Reading a phage protein's surface, one antibody swap at a time

The target is a tail assembly chaperone from an unclassified tailed phage, a type of protein that helps phages build their tails. The binder is an antibody Fv, made of two chains, VH and VL.

Target sequence: MANKRTEVAENTMDSGIGEFMVGGKPRTLKFTAAARYRLFLNIPQDEIQNYIASESFKITALSLLLYGKEYVGKTVDEVLERFEDDELMDTEMEIIVGWVRQRTINFMLKEAEEVSKMLEQVMPRATELNNTLIGSQDSISKK
Starting antibody, VH then VL: VH: QVQLQQSGPELEKPGASVKISCKASGYPFTGQQMNWVKQSHGKSLEWIGLINSYADYTSYNQKFRGKATLTVDKSSSTAYMDLLSLTSEDSAVYFCARFANILVPESYWGSGTPVTVSS VL: DIELTQSPAIMSASPGEKVTMTCSASSSVSSLHWYQQKSGTSPKRWIYDSSYRDSGVPGRFSGSGSGNSYSLTISSVEAEDDATYYCQQYSSDSSTFGSGTKVEIK

Residues are numbered sequentially along each chain, not by an antibody numbering scheme. Every structure and every ranking here is a computer prediction of interface quality, and no experiment stands behind any of them.

The antibody sits on a patch of helices and the loops between them. In the starting model, the third heavy-chain loop (CDR-H3) does much of the work. VH I102 packs on the target's V76 and V79, and its backbone hydrogen-bonds to T60 and to the backbone of K74. VH L103 packs on the target's L64. VH Y54, in CDR-H2, packs on the target's K69. The light chain covers the other side: VL S30 and S31 meet the target's D77, VL Y90 packs on T75, and VL S92 hydrogen-bonds to K74 and E78.

Problem: In the first round, what happens if the greasy VH I102 becomes proline (I102→P), while VL S30, beside the target's D77, becomes arginine (S30→R)?

Solution: The double swap ranks far worse, and the parent sequence stays. I102 starts with packing on V76 and V79 plus two backbone hydrogen bonds, while S30 packs on D77. The variant has no reliable predicted pose, so its new contacts can't be read. Proline has no backbone N–H to offer, which may hurt a position that leans on its backbone, but the round can't separate the two swaps.

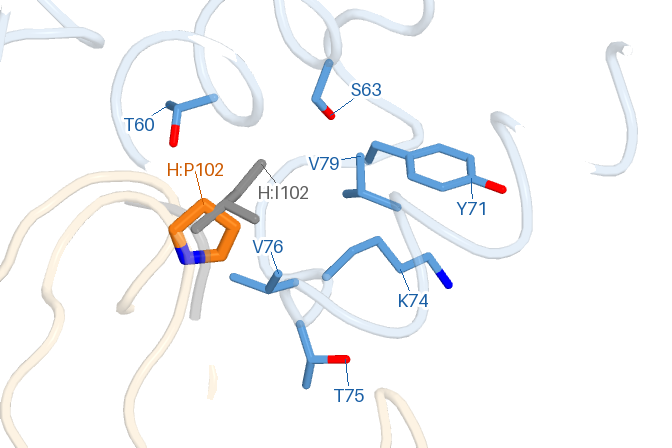
VH I102→P, with the old side chain in gray, the new one in orange and target residues including T60, K74, V76 and V79 in blue. Each close-up shows one of several predicted models, with close polar atoms joined by dashes; only those that persist from model to model count as bonds in the text.

Problem: VH P105, late in CDR-H3, has no steady contact with the target. What does a long, charged side chain do there (P105→K)?

Solution: This swap ranks better and becomes the new parent sequence. K105 packs on the target's I43 and hydrogen-bonds to T60, and VH Y54 now also packs on V72. Lysine probably helps because it brings both reach and a polar end, where proline has neither.

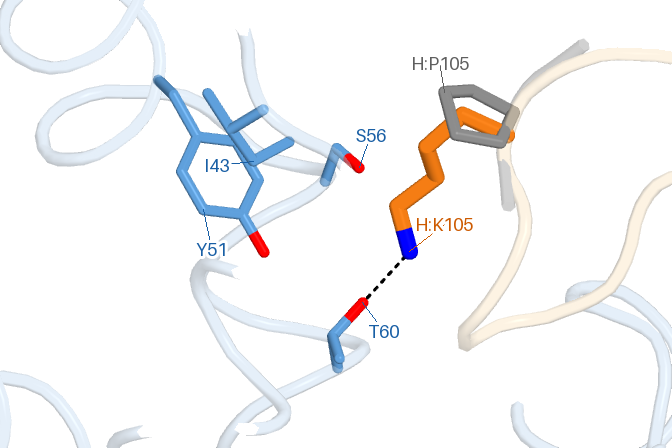
VH P105→K, shown with the target's I43, Y51, S56 and T60.

Problem: Could an aromatic ring use the same spot instead (VH K105→Y)?

Solution: It ranks worse than the lysine parent, which is kept. Y105 still hydrogen-bonds to the target's T60, but the packing on I43 is gone, and so is the contact between VH Y54 and V72. One hydrogen bond is apparently not all that lysine supplies here.

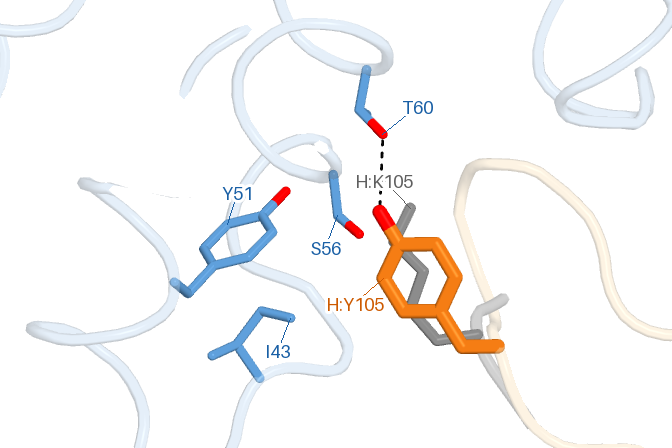
VH K105→Y, shown with the target's I43, Y51, S56 and T60.

Problem: One step along from I102, VH L103 packs on the target's L64 and hydrogen-bonds to N42 through its backbone. What if it becomes proline (L103→P), with VL S30 becoming threonine (S30→T)?

Solution: The pair is predicted to diminish binding sharply, so the parent sequence stands. The model finds no trustworthy placement for the variant. Swapping leucine for the smaller, stiffer proline plausibly costs packing on L64, though the S30 swap beside D77 may share the blame.

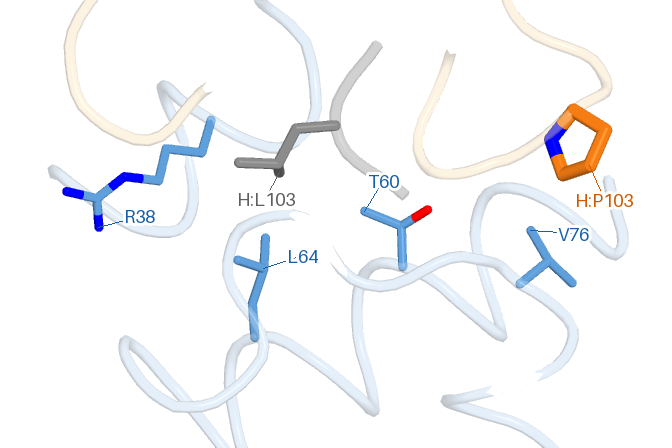
VH L103→P, shown with the target's R38, T60, L64 and V76.

Problem: Does a still larger ring suit VH 105 (K105→W), when VL Y90, which packs on the target's T75, becomes histidine at the same time (Y90→H)?

Solution: This round ranks far worse, and nothing carries forward. The parent's K105 contacts with I43 and T60 and its Y90 contact with T75 can't be traced in the variant, whose pose is too uncertain. Tryptophan is bulky and uncharged, so it is a poor stand-in for lysine, but the round doesn't show which swap does the harm.

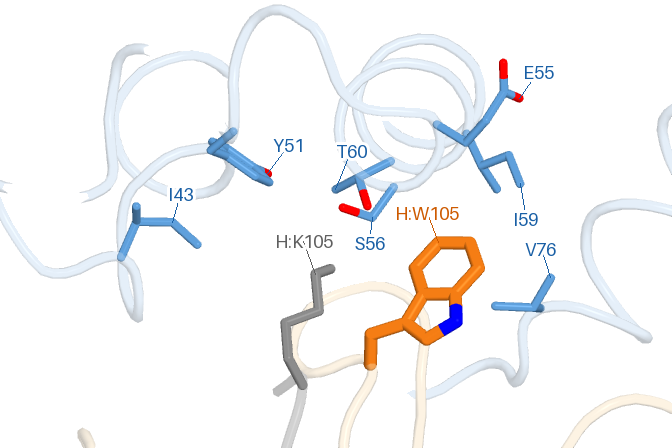
VH K105→W, shown with target residues including I43, E55, S56 and T60.

Problem: VH Q32, in CDR-H1, makes no steady contact. What if it becomes aspartate (Q32→D) while VH I102 is trimmed to valine (I102→V)?

Solution: The double swap ranks better, and both changes join the parent sequence. D32 only brushes the target's G73. V102 keeps the packing on V76 and V79 and both backbone hydrogen bonds, and adds packing on T60, while L103 loses its backbone bond to N42. Valine is a little smaller than isoleucine but just as greasy, which may be why it fits; how much each swap contributes stays open.

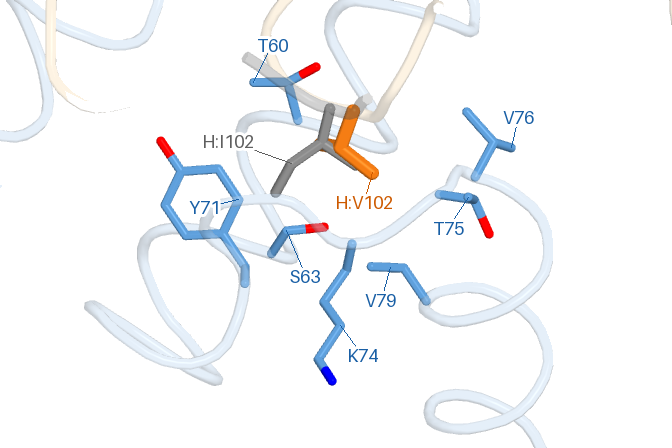
VH I102→V, shown with target residues including T60, K74, V76 and V79.

Problem: What if VH Y54, which packs on the target's K69 and V72, loses its ring (Y54→I), and VL S92, which hydrogen-bonds to K74 and E78, gains a negative charge (S92→D)?

Solution: It ranks far worse, and the parent sequence is unchanged. No dependable pose emerges. An aspartate close to the negatively charged E78 is a likely source of repulsion, yet the loss of the tyrosine could matter just as much.

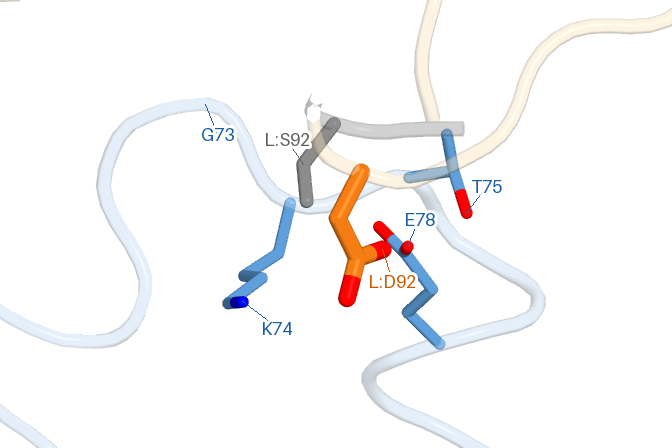
VL S92→D, shown with the target's G73, K74, T75 and E78.

Problem: Threonine is almost the same size as valine but more polar. Can it replace VH V102 (V102→T)?

Solution: No: this single swap ranks far worse, so valine stays. V102 packs on the target's T60, V76 and V79, and the model can't place the threonine version with confidence. With size nearly matched, the added polarity is the likeliest culprit.

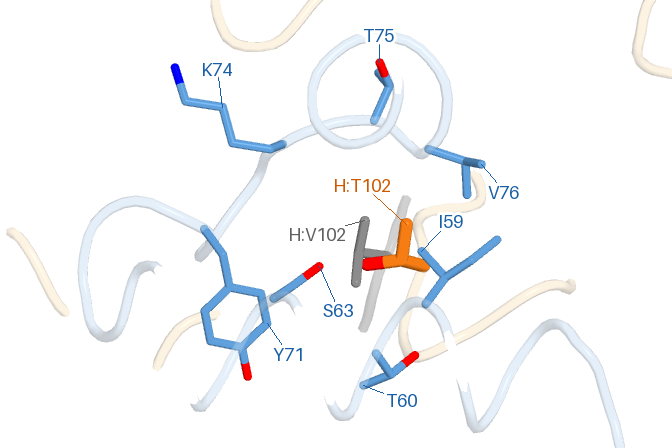
VH V102→T, shown with target residues including I59, T60, K74 and V76.

Problem: VH G31, in CDR-H1, only grazes the target's V72. What does asparagine do there (G31→N), paired with the loss of a hydroxyl at VL 90 (Y90→F)?

Solution: Together they rank worse, and the parent sequence holds. On paper the contacts look fine: N31 gains a hydrogen bond to the target's R38, and F90 still packs on T75. The contacts don't explain the drop.

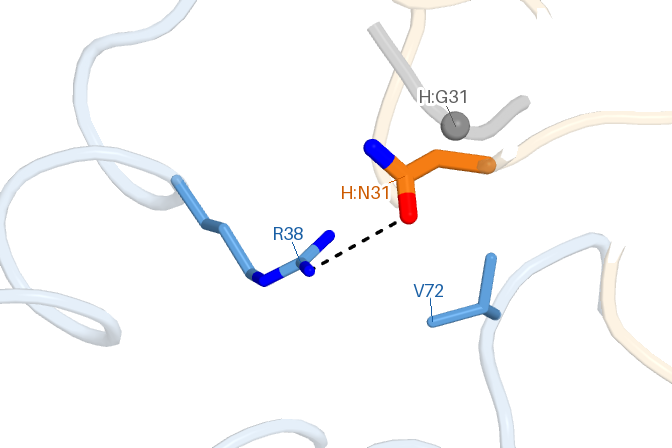
VH G31→N, shown with the target's R38 and V72.

Problem: What if VL S30 is stripped to glycine (S30→G) and VL S92 becomes lysine (S92→K)?

Solution: The pair is predicted to weaken binding badly, and neither swap is kept. S30's packing on D77 and S92's hydrogen bonds to K74 and E78 can't be followed into a variant with no clear pose. A lysine near the target's own K74 may be repelled, but glycine's missing side chain is an equally open suspect.

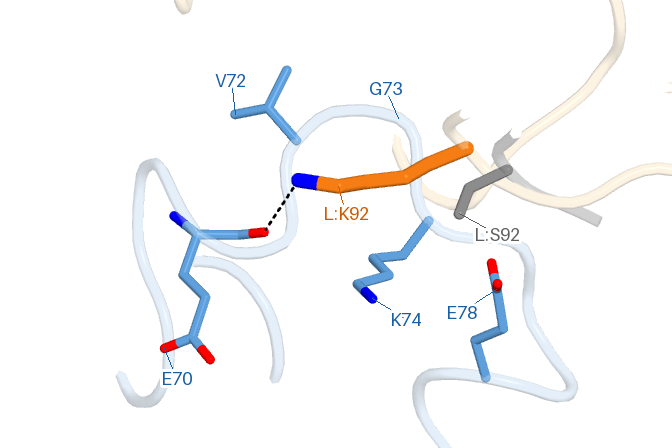
VL S92→K, shown with the target's E70, V72, G73, K74 and E78.

Problem: How does VL 90 fare with a charged chain in place of its ring, and no other change (Y90→K)?

Solution: It ranks far worse, leaving the parent sequence as it was. Y90's packing on the target's T75 fades to a light touch. VL S30 gains a hydrogen bond to D77, which doesn't make up for it. Losing the aromatic ring is the probable cost.

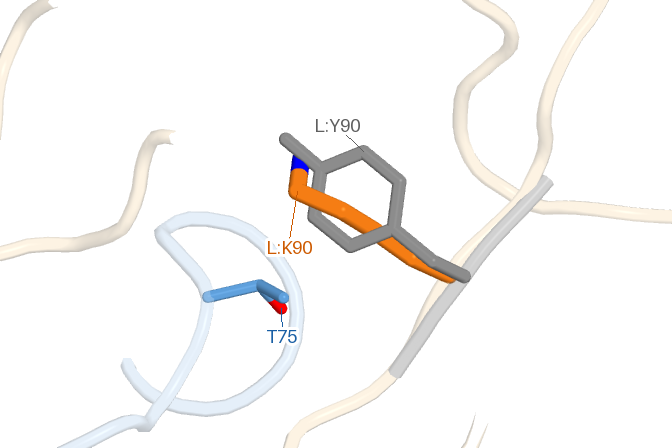
VL Y90→K, shown with the target's T75.

Problem: In the current parent, VH K105 hydrogen-bonds to the target's S56 and T60. Is a polar but uncharged side chain enough (K105→Q)?

Solution: Apparently not, as this swap ranks far worse and lysine remains. Q105 keeps the bond to S56 but loses the one to T60, while VH V104 gains packing on N42. Glutamine is shorter than lysine and has no charge, and either could account for the fall.

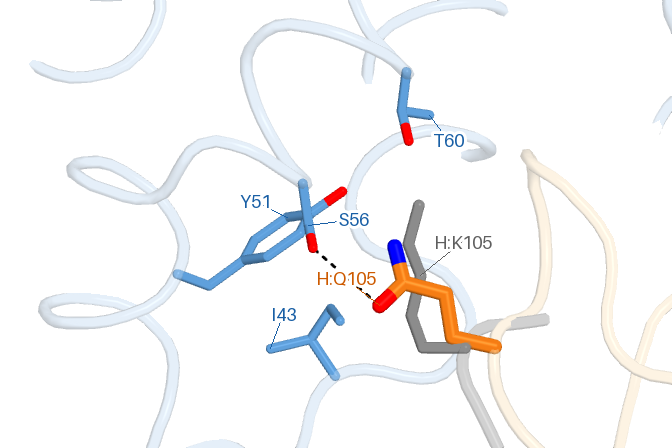
VH K105→Q, shown with the target's I43, Y51, S56 and T60.

Problem: VL S30 packs on the negatively charged D77. What if it becomes lysine (S30→K), while its neighbor in CDR-L3, VL S91, becomes threonine (S91→T)?

Solution: The double swap ranks better, and both changes enter the parent sequence. The contacts hardly move: K30 packs on the target's D77 as serine did, and T91 still just skims T75 and E78. A positive charge beside D77 is a sensible reason for the gain, but the round doesn't isolate it.

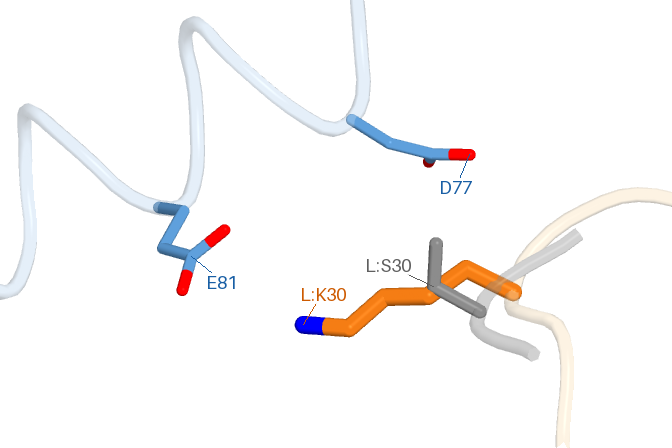
VL S30→K, shown with the target's D77 and E81.

Problem: Can VH 102 take a long, charged side chain (V102→R)?

Solution: This one ranks far worse, and the parent sequence keeps its valine. V102 packs on the target's I59, T60, K74 and V79, and the arginine version has no pose worth trusting. A large charged group probably suits this largely greasy contact poorly.

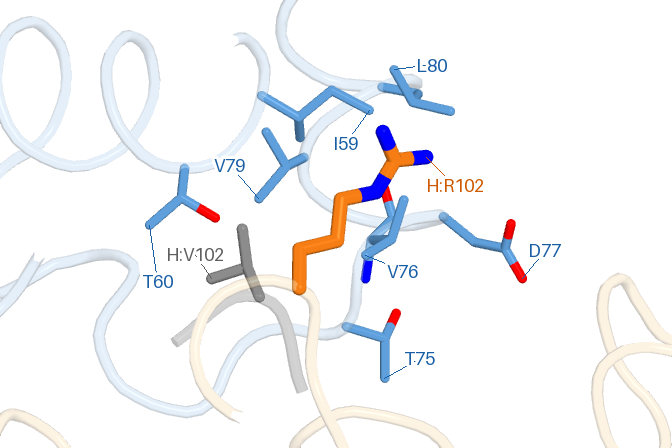
VH V102→R, shown with target residues including I59, T60, V76 and V79.

The best design overall is therefore the parent sequence from the S30→K and S91→T round. It differs from the start by Q32→D, I102→V and P105→K in VH, and by S30→K and S91→T in VL. It ranks far better than the starting antibody, with moderate confidence in its predicted interface.

Final antibody, VH then VL: VH: QVQLQQSGPELEKPGASVKISCKASGYPFTGDQMNWVKQSHGKSLEWIGLINSYADYTSYNQKFRGKATLTVDKSSSTAYMDLLSLTSEDSAVYFCARFANVLVKESYWGSGTPVTVSS VL: DIELTQSPAIMSASPGEKVTMTCSASSSVKSLHWYQQKSGTSPKRWIYDSSYRDSGVPGRFSGSGSGNSYSLTISSVEAEDDATYYCQQYTSDSSTFGSGTKVEIK

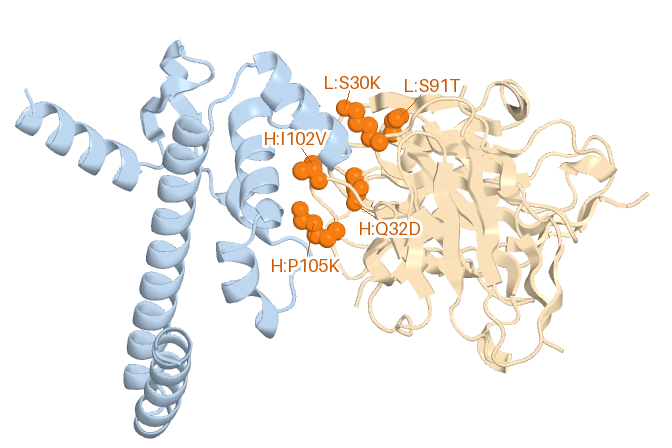
The whole final complex, with the target in pale blue, the binder in pale orange and the changed side chains as orange spheres.

What does this target want from a binder? The predictions favor a compact, greasy side chain at VH 102, against the target's I59, T60 and V79. Valine and isoleucine both serve there, while threonine and arginine each fail alone. At VH 105 they favor lysine, near S56 and T60, over proline, tyrosine and glutamine; tryptophan also does badly, but only alongside another swap. At VL 90 they favor an aromatic ring on T75 and speak against lysine, and tyrosine is the safer ring, since phenylalanine was tried only in a losing pair.

Other lessons are softer, because the swaps came in pairs. Leucine at VH 103, tyrosine at VH 54 and serine at VL 92 are best left alone, and charge of either sign at VL 92 looks risky between K74 and E78. Lysine at VL 30 looks promising beside D77. Proline at VH 102 or 103 is best avoided, as both rounds that tried it rank far worse.